The target is universal stress protein A from Chloroflexota.

Target sequence: MFKRILVALDGSTHSQRSFEYAKDLTLKYSAQLVLIHAFGPIPRELGSPIIEQIEAHAVEEGRRIVEQAQAQLANMNLNVTTEILEGPAAEAILRTAETYTCDLIVLGSRGLGTFEGLLLGSVSNTVLQHAKIPVLIVK

Starting nanobody, numbered sequentially rather than by an antibody scheme: QVQLQESGGGLVQAGGSLRLSCAASGSLADFEFMGWYRQAPGKQREFVAISLKSPTYYAGSVKGRFTISRDNAKNTVYLQMNSLEPEDTAVYYCNVFRRGRLYWGQGTQVTVSA

Predicted structure:
Amino acid sequence: MFKRILVALDGSTHSQRSFEYAKDLTLKYSAQLVLIHAFGPIPRELGSPIIEQIEAHAVEEGRRIVEQAQAQLANMNLNVTTEILEGPAAEAILRTAETYTCDLIVLGSRGLGTFEGLLLGSVSNTVLQHAKIPVLIVK
Amino acid sequence: QVQLQESGGGLVQAGGSLRLSCAASGSLADFEFMGWYRQAPGKQREFVAISLKSPTYYAGSVKGRFTISRDNAKNTVYLQMNSLEPEDTAVYYCNVFRRGRLYWGQGTQVTVSA
């Protein structure tokens, strides 16, 4: 039985599908849901002020992604927590799952920027290799 | 590994135009952003233009004169440079950002004569 489910969002169709599965499982187990979006990290080589502009854009896009997911949960009486973090996505996902004591991680098989011929994106593969809890990969 | 090849540089008179191209060894859709920087003799490399998914940003000195664009079918990023001034003389570098790593091209020389 799952009590705290984490799902990672990046705005892709794979992410939307994984969110739908996480939503259904959360309802069925009466679990808590943690939504996470990770962006960056932003390379320092780019210099100021462009780094700050890219960061601001990334935060606003992350907010929009998370808010759209929250809107799909309206009227479902779910306990939802949201996180928008800068950093390598796999590390952010793993660390957030530990912080909230999640017992399931839900991911898409691929995300934005993944070549179509790949079975798993780099984030999904890294999370699978290092997670100490069940991981559900949604194709 | 991403490989980038710039082309289109050269000598042009002030007031003229050039279009720089940057061919990438991967789908442009896989890059979180792509851009152009330049380095003039005796100066540090400086920002010129950058393209995110939707917004573009330009250095103040080139805004209105330069346009960054992309052709996804050819996996190529362009920099259209109009109303060139001698101060635009530099080596122009393209870059792309993918999976936490920034890749740079080797650069193409642009020389604007008075």
């Amino acid at each position: 039985m799952f009590k705290r489910i984490l799902v990672a969002l990046d705005g892709s169709t794979h992410s939307q599908r994984s969110f739908e599965y996480a939503k259904d499982l959360t309802l069925k187990y009466s679990a808590q849901l943690v939504l996470i979006h990770a962006f960056g990290p932003i390379p320092r080589e780019l210099g100021s002020p462009i780094i700050e502009q890219i960061e601001a854009h990334a935060v606003e896009e992350g907010r929009r992604i998370v808010e759209q997911a929250q809107a799909q949960l309206a009227n479902m009486n779910l306990n939802v927590t949201t996180e928008i973090l800068e950093g390598p996505a796999a590390e952010a996902i793993l660390r957030t799952a530990e912080t909230y004591t999640c017992d399931l991680i839900v991911l898409g098989s691929r995300g934005l920027g993944t070549f179509e011929g790949l079975l798993l994106g780099s984030v999904s593969n890294t999370v699978l290799q290092h997670a100490k809890i069940p991981v559900l990969i949604v194709k | 590994q991403v490989q980038l090849q710039e082309s289109g540089g050269g000598l042009v008179q002030a007031g003229g135009s050039l279009r720089l191209s940057c061919a990438a060894s991967g789908s442009l859709a896989d890059f979180e952003f792509m851009g152009w920087y330049r380095q003039a003799p005796g100066k540090q490399r400086e920002f010129v233009a950058i393209s995110l998914k939707s917004p573009t940003y330009y250095a103040g000195s080139v805004k209105g004169r330069f346009t960054i664009s992309r052709d996804n079918a050819k996996n190529t990023v362009y920099l259209q440079m109009n109303s060139l001034e001698p101060e635009d003389t530099a080596v122009y570098y393209c870059n792309v950002f993918r999976r936490g790593r920034l890749y740079w091209g080797q650069g193409t020389q642009v020389t604007v004569s008075a």

All structures and binding outcomes here are computed, not measured.

Step 1 makes the replacement L52I in CDR2, and the prediction comes out level with the starting design. L52 rests against the target's helical H57, and the branched isoleucine touches both H57 and I54. Elsewhere, binder F33 loses target P43 and binder R98 loses target F115, while binder W104 settles against target E45. The contacts seem to trade evenly, and the start remains the working design.

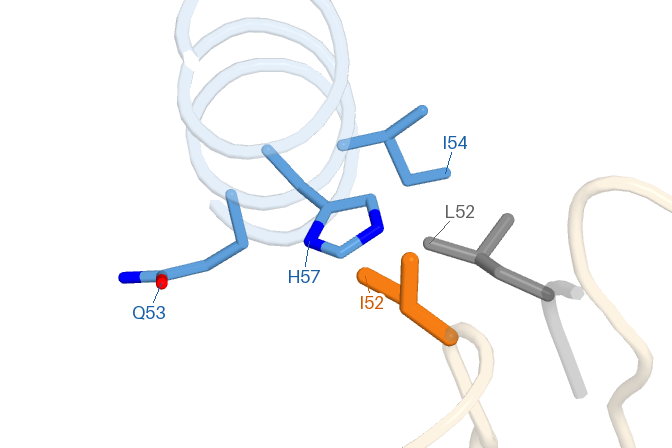
L52I beside target Q53, I54 and H57, with the old side chain gray, the new one orange and target residues blue. Throughout, dashed lines are the polar contacts of just the one model drawn; the discussion ignores those that don't recur across predictions.

Step 2, I50F in CDR2, also draws level. The binder's I50 meets the target's own I50, and the larger ring extends this hydrophobic contact to target I54. Binder Y57 loses target I50, however, and R98 again leaves F115. The ring apparently fits without adding anything overall, so isoleucine stays.

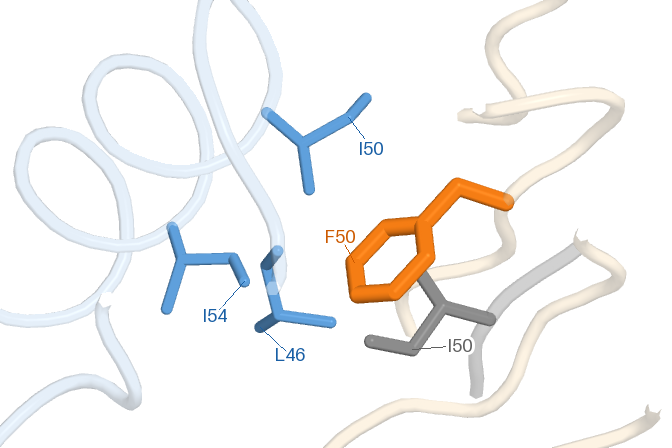
I50F with target L46, I50 and I54.

With F33L in CDR1, step 3 comes out neither ahead nor behind. F33 spans target P43, L46 and I54, whereas leucine reaches only L46. Binder I50 and Y57 pick up target L46 and I54 respectively, while binder L52 and R98 lose their partners. Neighbors seem able to compensate for the missing ring. The replacement is not kept.

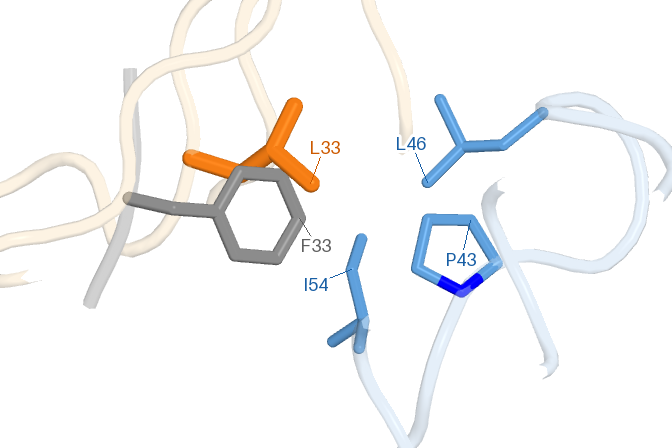
F33L with target P43, L46 and I54.

Step 4, S27R+F33Y in CDR1, comes out behind in the prediction. S27 only grazes target F115, and F33 lies against nonpolar side chains. The variant cannot be placed reliably, so its contacts are unknown. A hydroxyl might be unwelcome on that hydrophobic patch, but the arginine could equally be responsible. Both are dropped.

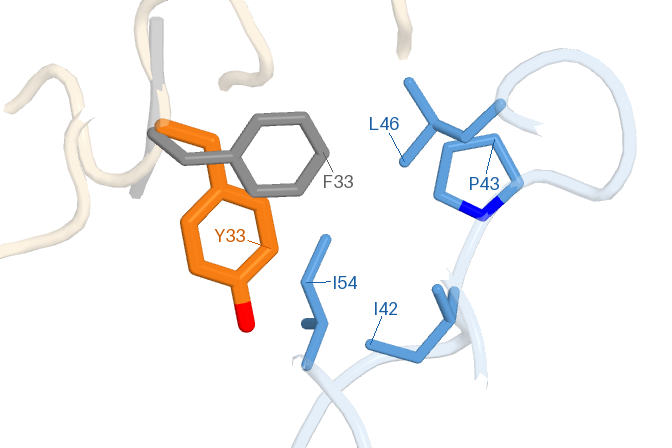
F33Y, laid onto the earlier design's pose, near target I42, P43, L46 and I54.

In step 5, S27A+I50T+Y57R falls behind the working design, again without a trustworthy pose. Alongside the small CDR1 change, it alters CDR2 residues that cover the target helix: I50 against target I50, and Y57 against target I50 and Q53. A smaller, polar threonine and a charged arginine plausibly cover this surface poorly, though no single replacement can be blamed. None is kept.

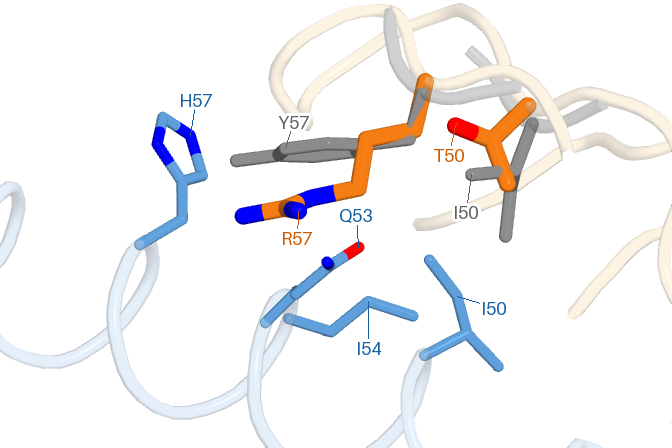
Y57R and I50T, laid onto the earlier design's pose, with target I50, Q53, I54 and H57.

F97W in CDR3 puts step 6 behind as well. F97 lies against P43 in a target loop, an arrangement that suits an aromatic ring. The tryptophan variant has no dependable pose, perhaps because the fused rings are too bulky here, and is set aside.

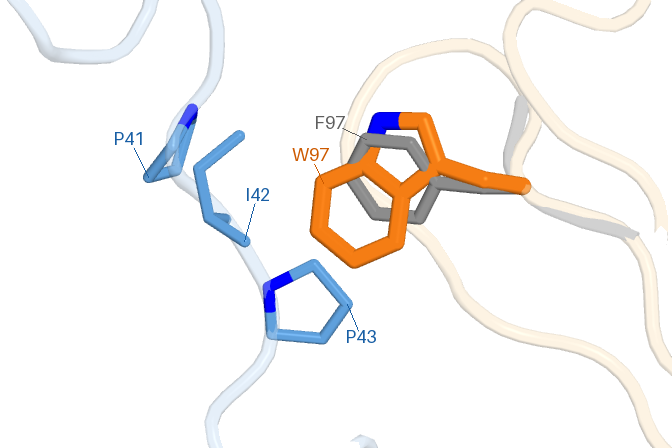
F97W, laid onto the earlier design's pose, beside target P41, I42 and P43.

Step 7 tries G26N in CDR1, and the prediction is essentially unchanged. G26 just brushes target F115, asparagine finds no lasting partner, and binder R98 slips off F115. The position appears peripheral, and glycine stays.

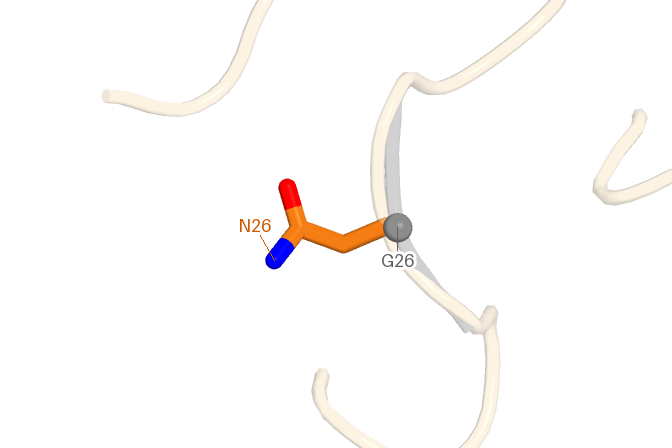
G26N, with the old binder laid onto the new pose and no target residue close enough to draw.

Step 8, R98N in CDR3, ends in a tie. Arginine leans on target F115, while the shorter asparagine makes no consistent contact. Losing this interaction has no evident cost, which suggests that it contributes little. The working design is still the start.

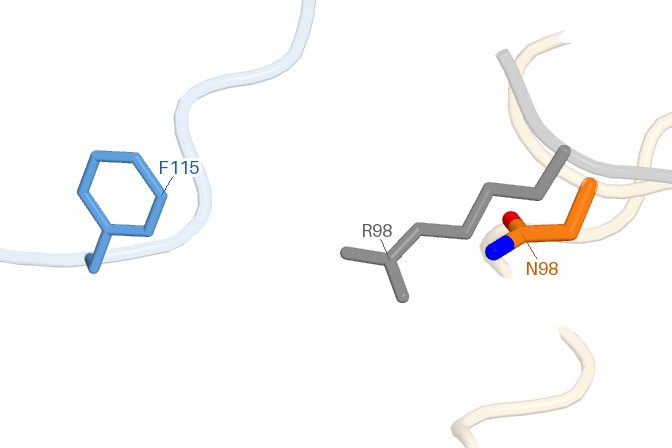
R98N with target F115.

Step 9 makes F97Y and comes out ahead in the prediction. Tyrosine keeps the ring against target P43 and adds a hydrogen bond to the backbone of target P41, although R98 once more loses F115. The likely advantage is a polar tip that reaches the loop backbone without tryptophan's breadth. F97Y enters the working design.

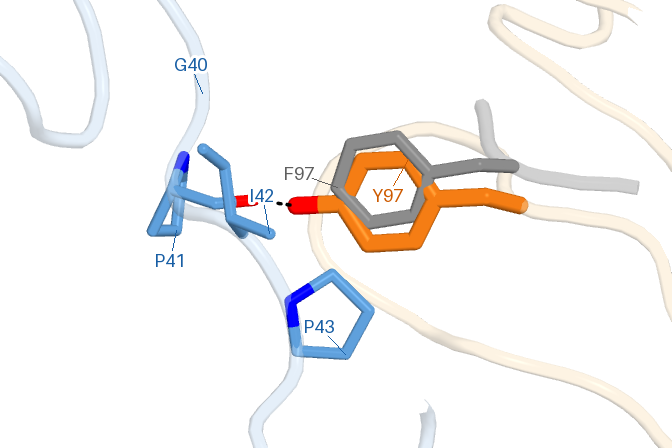
F97Y with target G40, P41, I42 and P43.

F33G+L102I, in CDR1 and CDR3, moves step 10 ahead of that design. Glycine gives up the contacts of F33 with target P43 and L46, while I102 touches target P43, E45 and L46 just as leucine does. The pose shifts: binder I50 and Y97 reach target L46, and binder R99 forms a hydrogen bond with target S122. Y97 loses its bond to P41, so that bond is evidently dispensable in this pose. Removing the ring may let the nanobody settle differently, but neither replacement is tested alone. Both are carried forward.

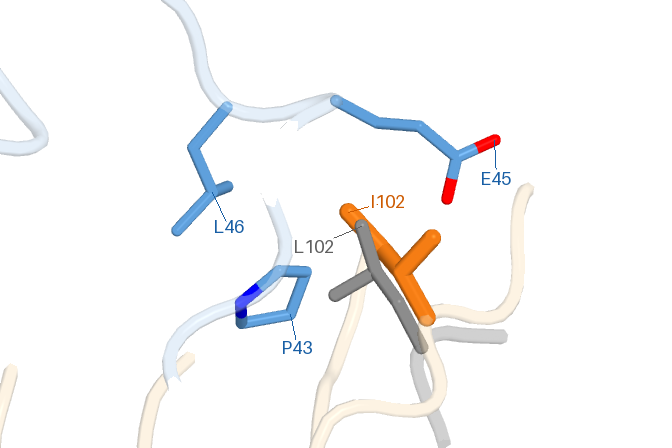
L102I with target P43, E45 and L46.

Step 11, G100L in CDR3, comes out far behind. G100 makes a backbone-to-backbone hydrogen bond with target P41, and the leucine variant has no credible pose. Glycine can approach closely and adopt backbone angles that other residues resist, and either property could support this bond. G100 stays.

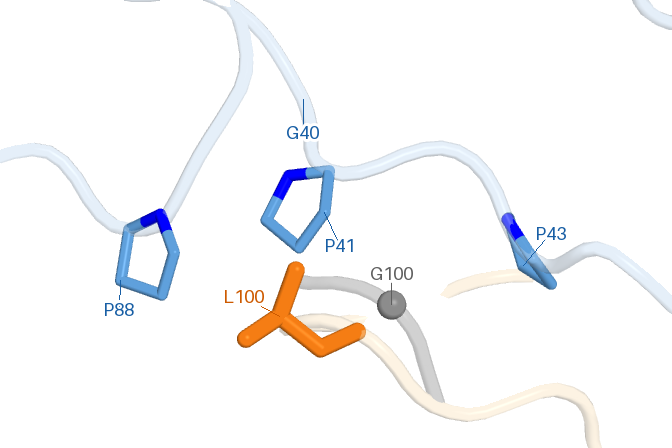
G100L, laid onto the earlier design's pose, near target G40, P41, P43 and P88.

The prediction puts step 12, L52Y+G100L+I102L, behind the working design. In a shifted pose, Y52 adds target P43 to the I54 contact that leucine makes. L100 touches target E45 instead of bonding to P41, and L102 keeps E45 and L46 but loses P43. Binder F47 gains target P49 and binder Y57 gains target I54 and H57, yet the Y37 side chain leaves target L46 and R99 no longer bonds to S122. The new packing apparently fails to repay these losses, and the set is discarded.

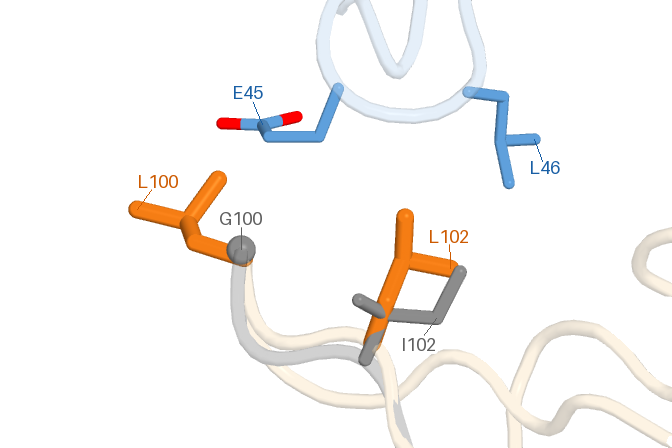
I102L and G100L near target E45 and L46, with the old binder laid onto the new pose.

Step 13 combines M34V in CDR1 with P55A+Y57F in CDR2 and comes out ahead. Position 34 has no regular target contact before or after. A55 meets target H57 as proline does, and F57 keeps tyrosine's contacts with target I50 and Q53, so the hydroxyl seems unnecessary. What is new is a hydrogen bond from binder S54 to target H57. Removing the neighboring proline may free the loop to form it, although the credit cannot be assigned to one replacement. All three join the working design.

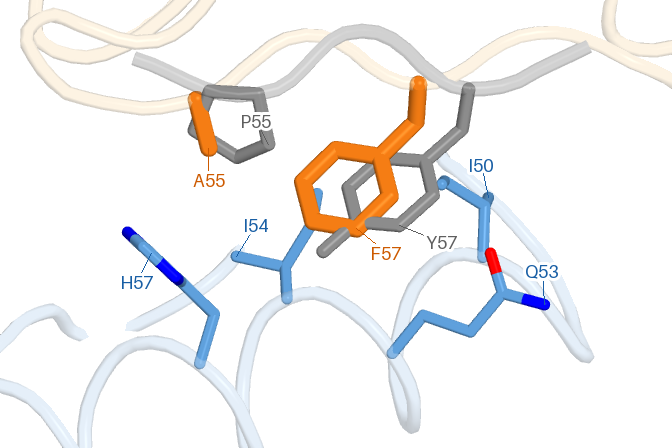
Y57F and P55A with target I50, Q53, I54 and H57.

Step 14 applies L52Y+G100L+I102L to this updated design and lands far behind. Y52 keeps target I54 but exchanges H57 for I42. L100 touches target P41 without the backbone bond, and L102 again loses P43. Binder F57 gains target I54, but the hydrogen bonds from S54 to target H57 and from R99 to target S122 both disappear. Step 11 makes G100L a likely contributor, with tyrosine possibly disturbing CDR2 as well. Nothing is carried forward.

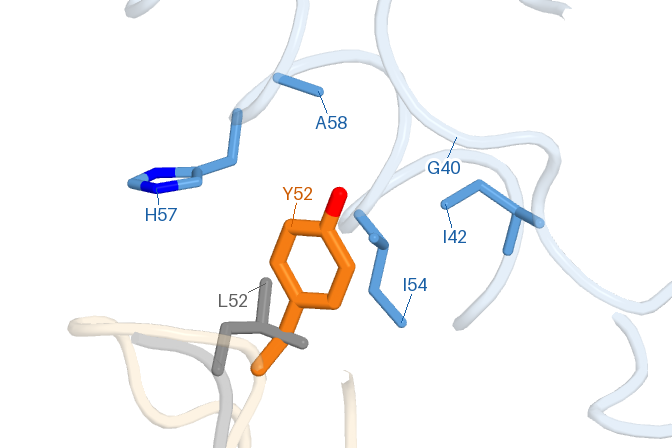
L52Y with target G40, I42, I54, H57 and A58.

In step 15, S54T+G100N+I102L comes out behind in the prediction. T54 retains the bond to target H57 and also touches and hydrogen-bonds to target E61. In CDR3, N100 merely rests against target P41, and L102 lacks the P43 contact. The losses along the target loop probably outweigh the gain on the helix, though the effect of S54T alone is unknown. The working design is unchanged.

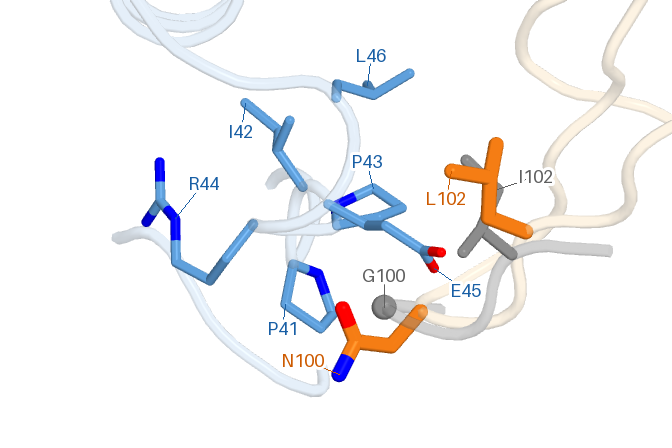
I102L and G100N with target P41, I42, P43, R44, E45 and L46.

The best design is that of step 13, carrying F33G+M34V+P55A+Y57F+F97Y+L102I. It comes out far ahead of the start in the prediction, with moderate confidence in its modelled interface.

Final sequence: QVQLQESGGGLVQAGGSLRLSCAASGSLADFEGVGWYRQAPGKQREFVAISLKSATFYAGSVKGRFTISRDNAKNTVYLQMNSLEPEDTAVYYCNVYRRGRIYWGQGTQVTVSA

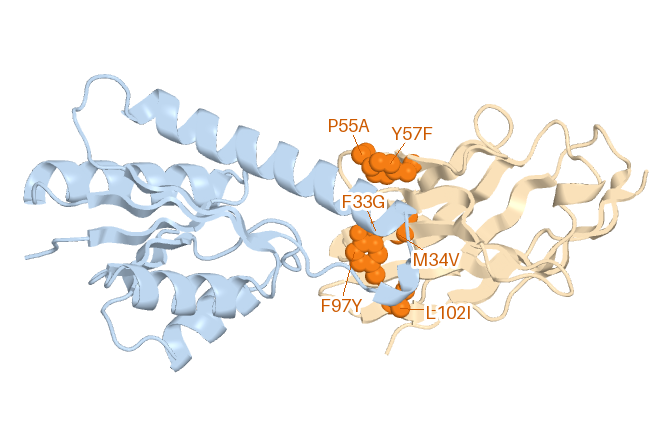
The final complex, with the target pale blue, the binder pale orange and side chains that differ from the start as orange spheres.

The predictions favor a binder that covers the target's helical L46, I50 and I54 with hydrophobic side chains while fitting closely to the P41–P43 loop. On the helical surface, binder F47, I50, L52 and F57 supply aliphatic and aromatic packing, and framework Y37 both touches target L46 and bonds to its backbone. Target H57 is met by L52, a small A55 and a hydrogen bond from S54.

At the loop, the predictions favor tyrosine at binder position 97 against target P43, and glycine at 100 for the backbone bond to P41. Binder I102 spans target P43, E45 and L46, and R99 adds a polar link to S122. Position 33 needs no large side chain in this combination, and contacts with target F115 appear to matter little. The clearest things to avoid are a side chain at 100, since every such variant falls behind, and tryptophan at 97. More tentatively, because they are tested only in combinations, the predictions disfavor tyrosine at 33 or 52, threonine at 50 and arginine at 57.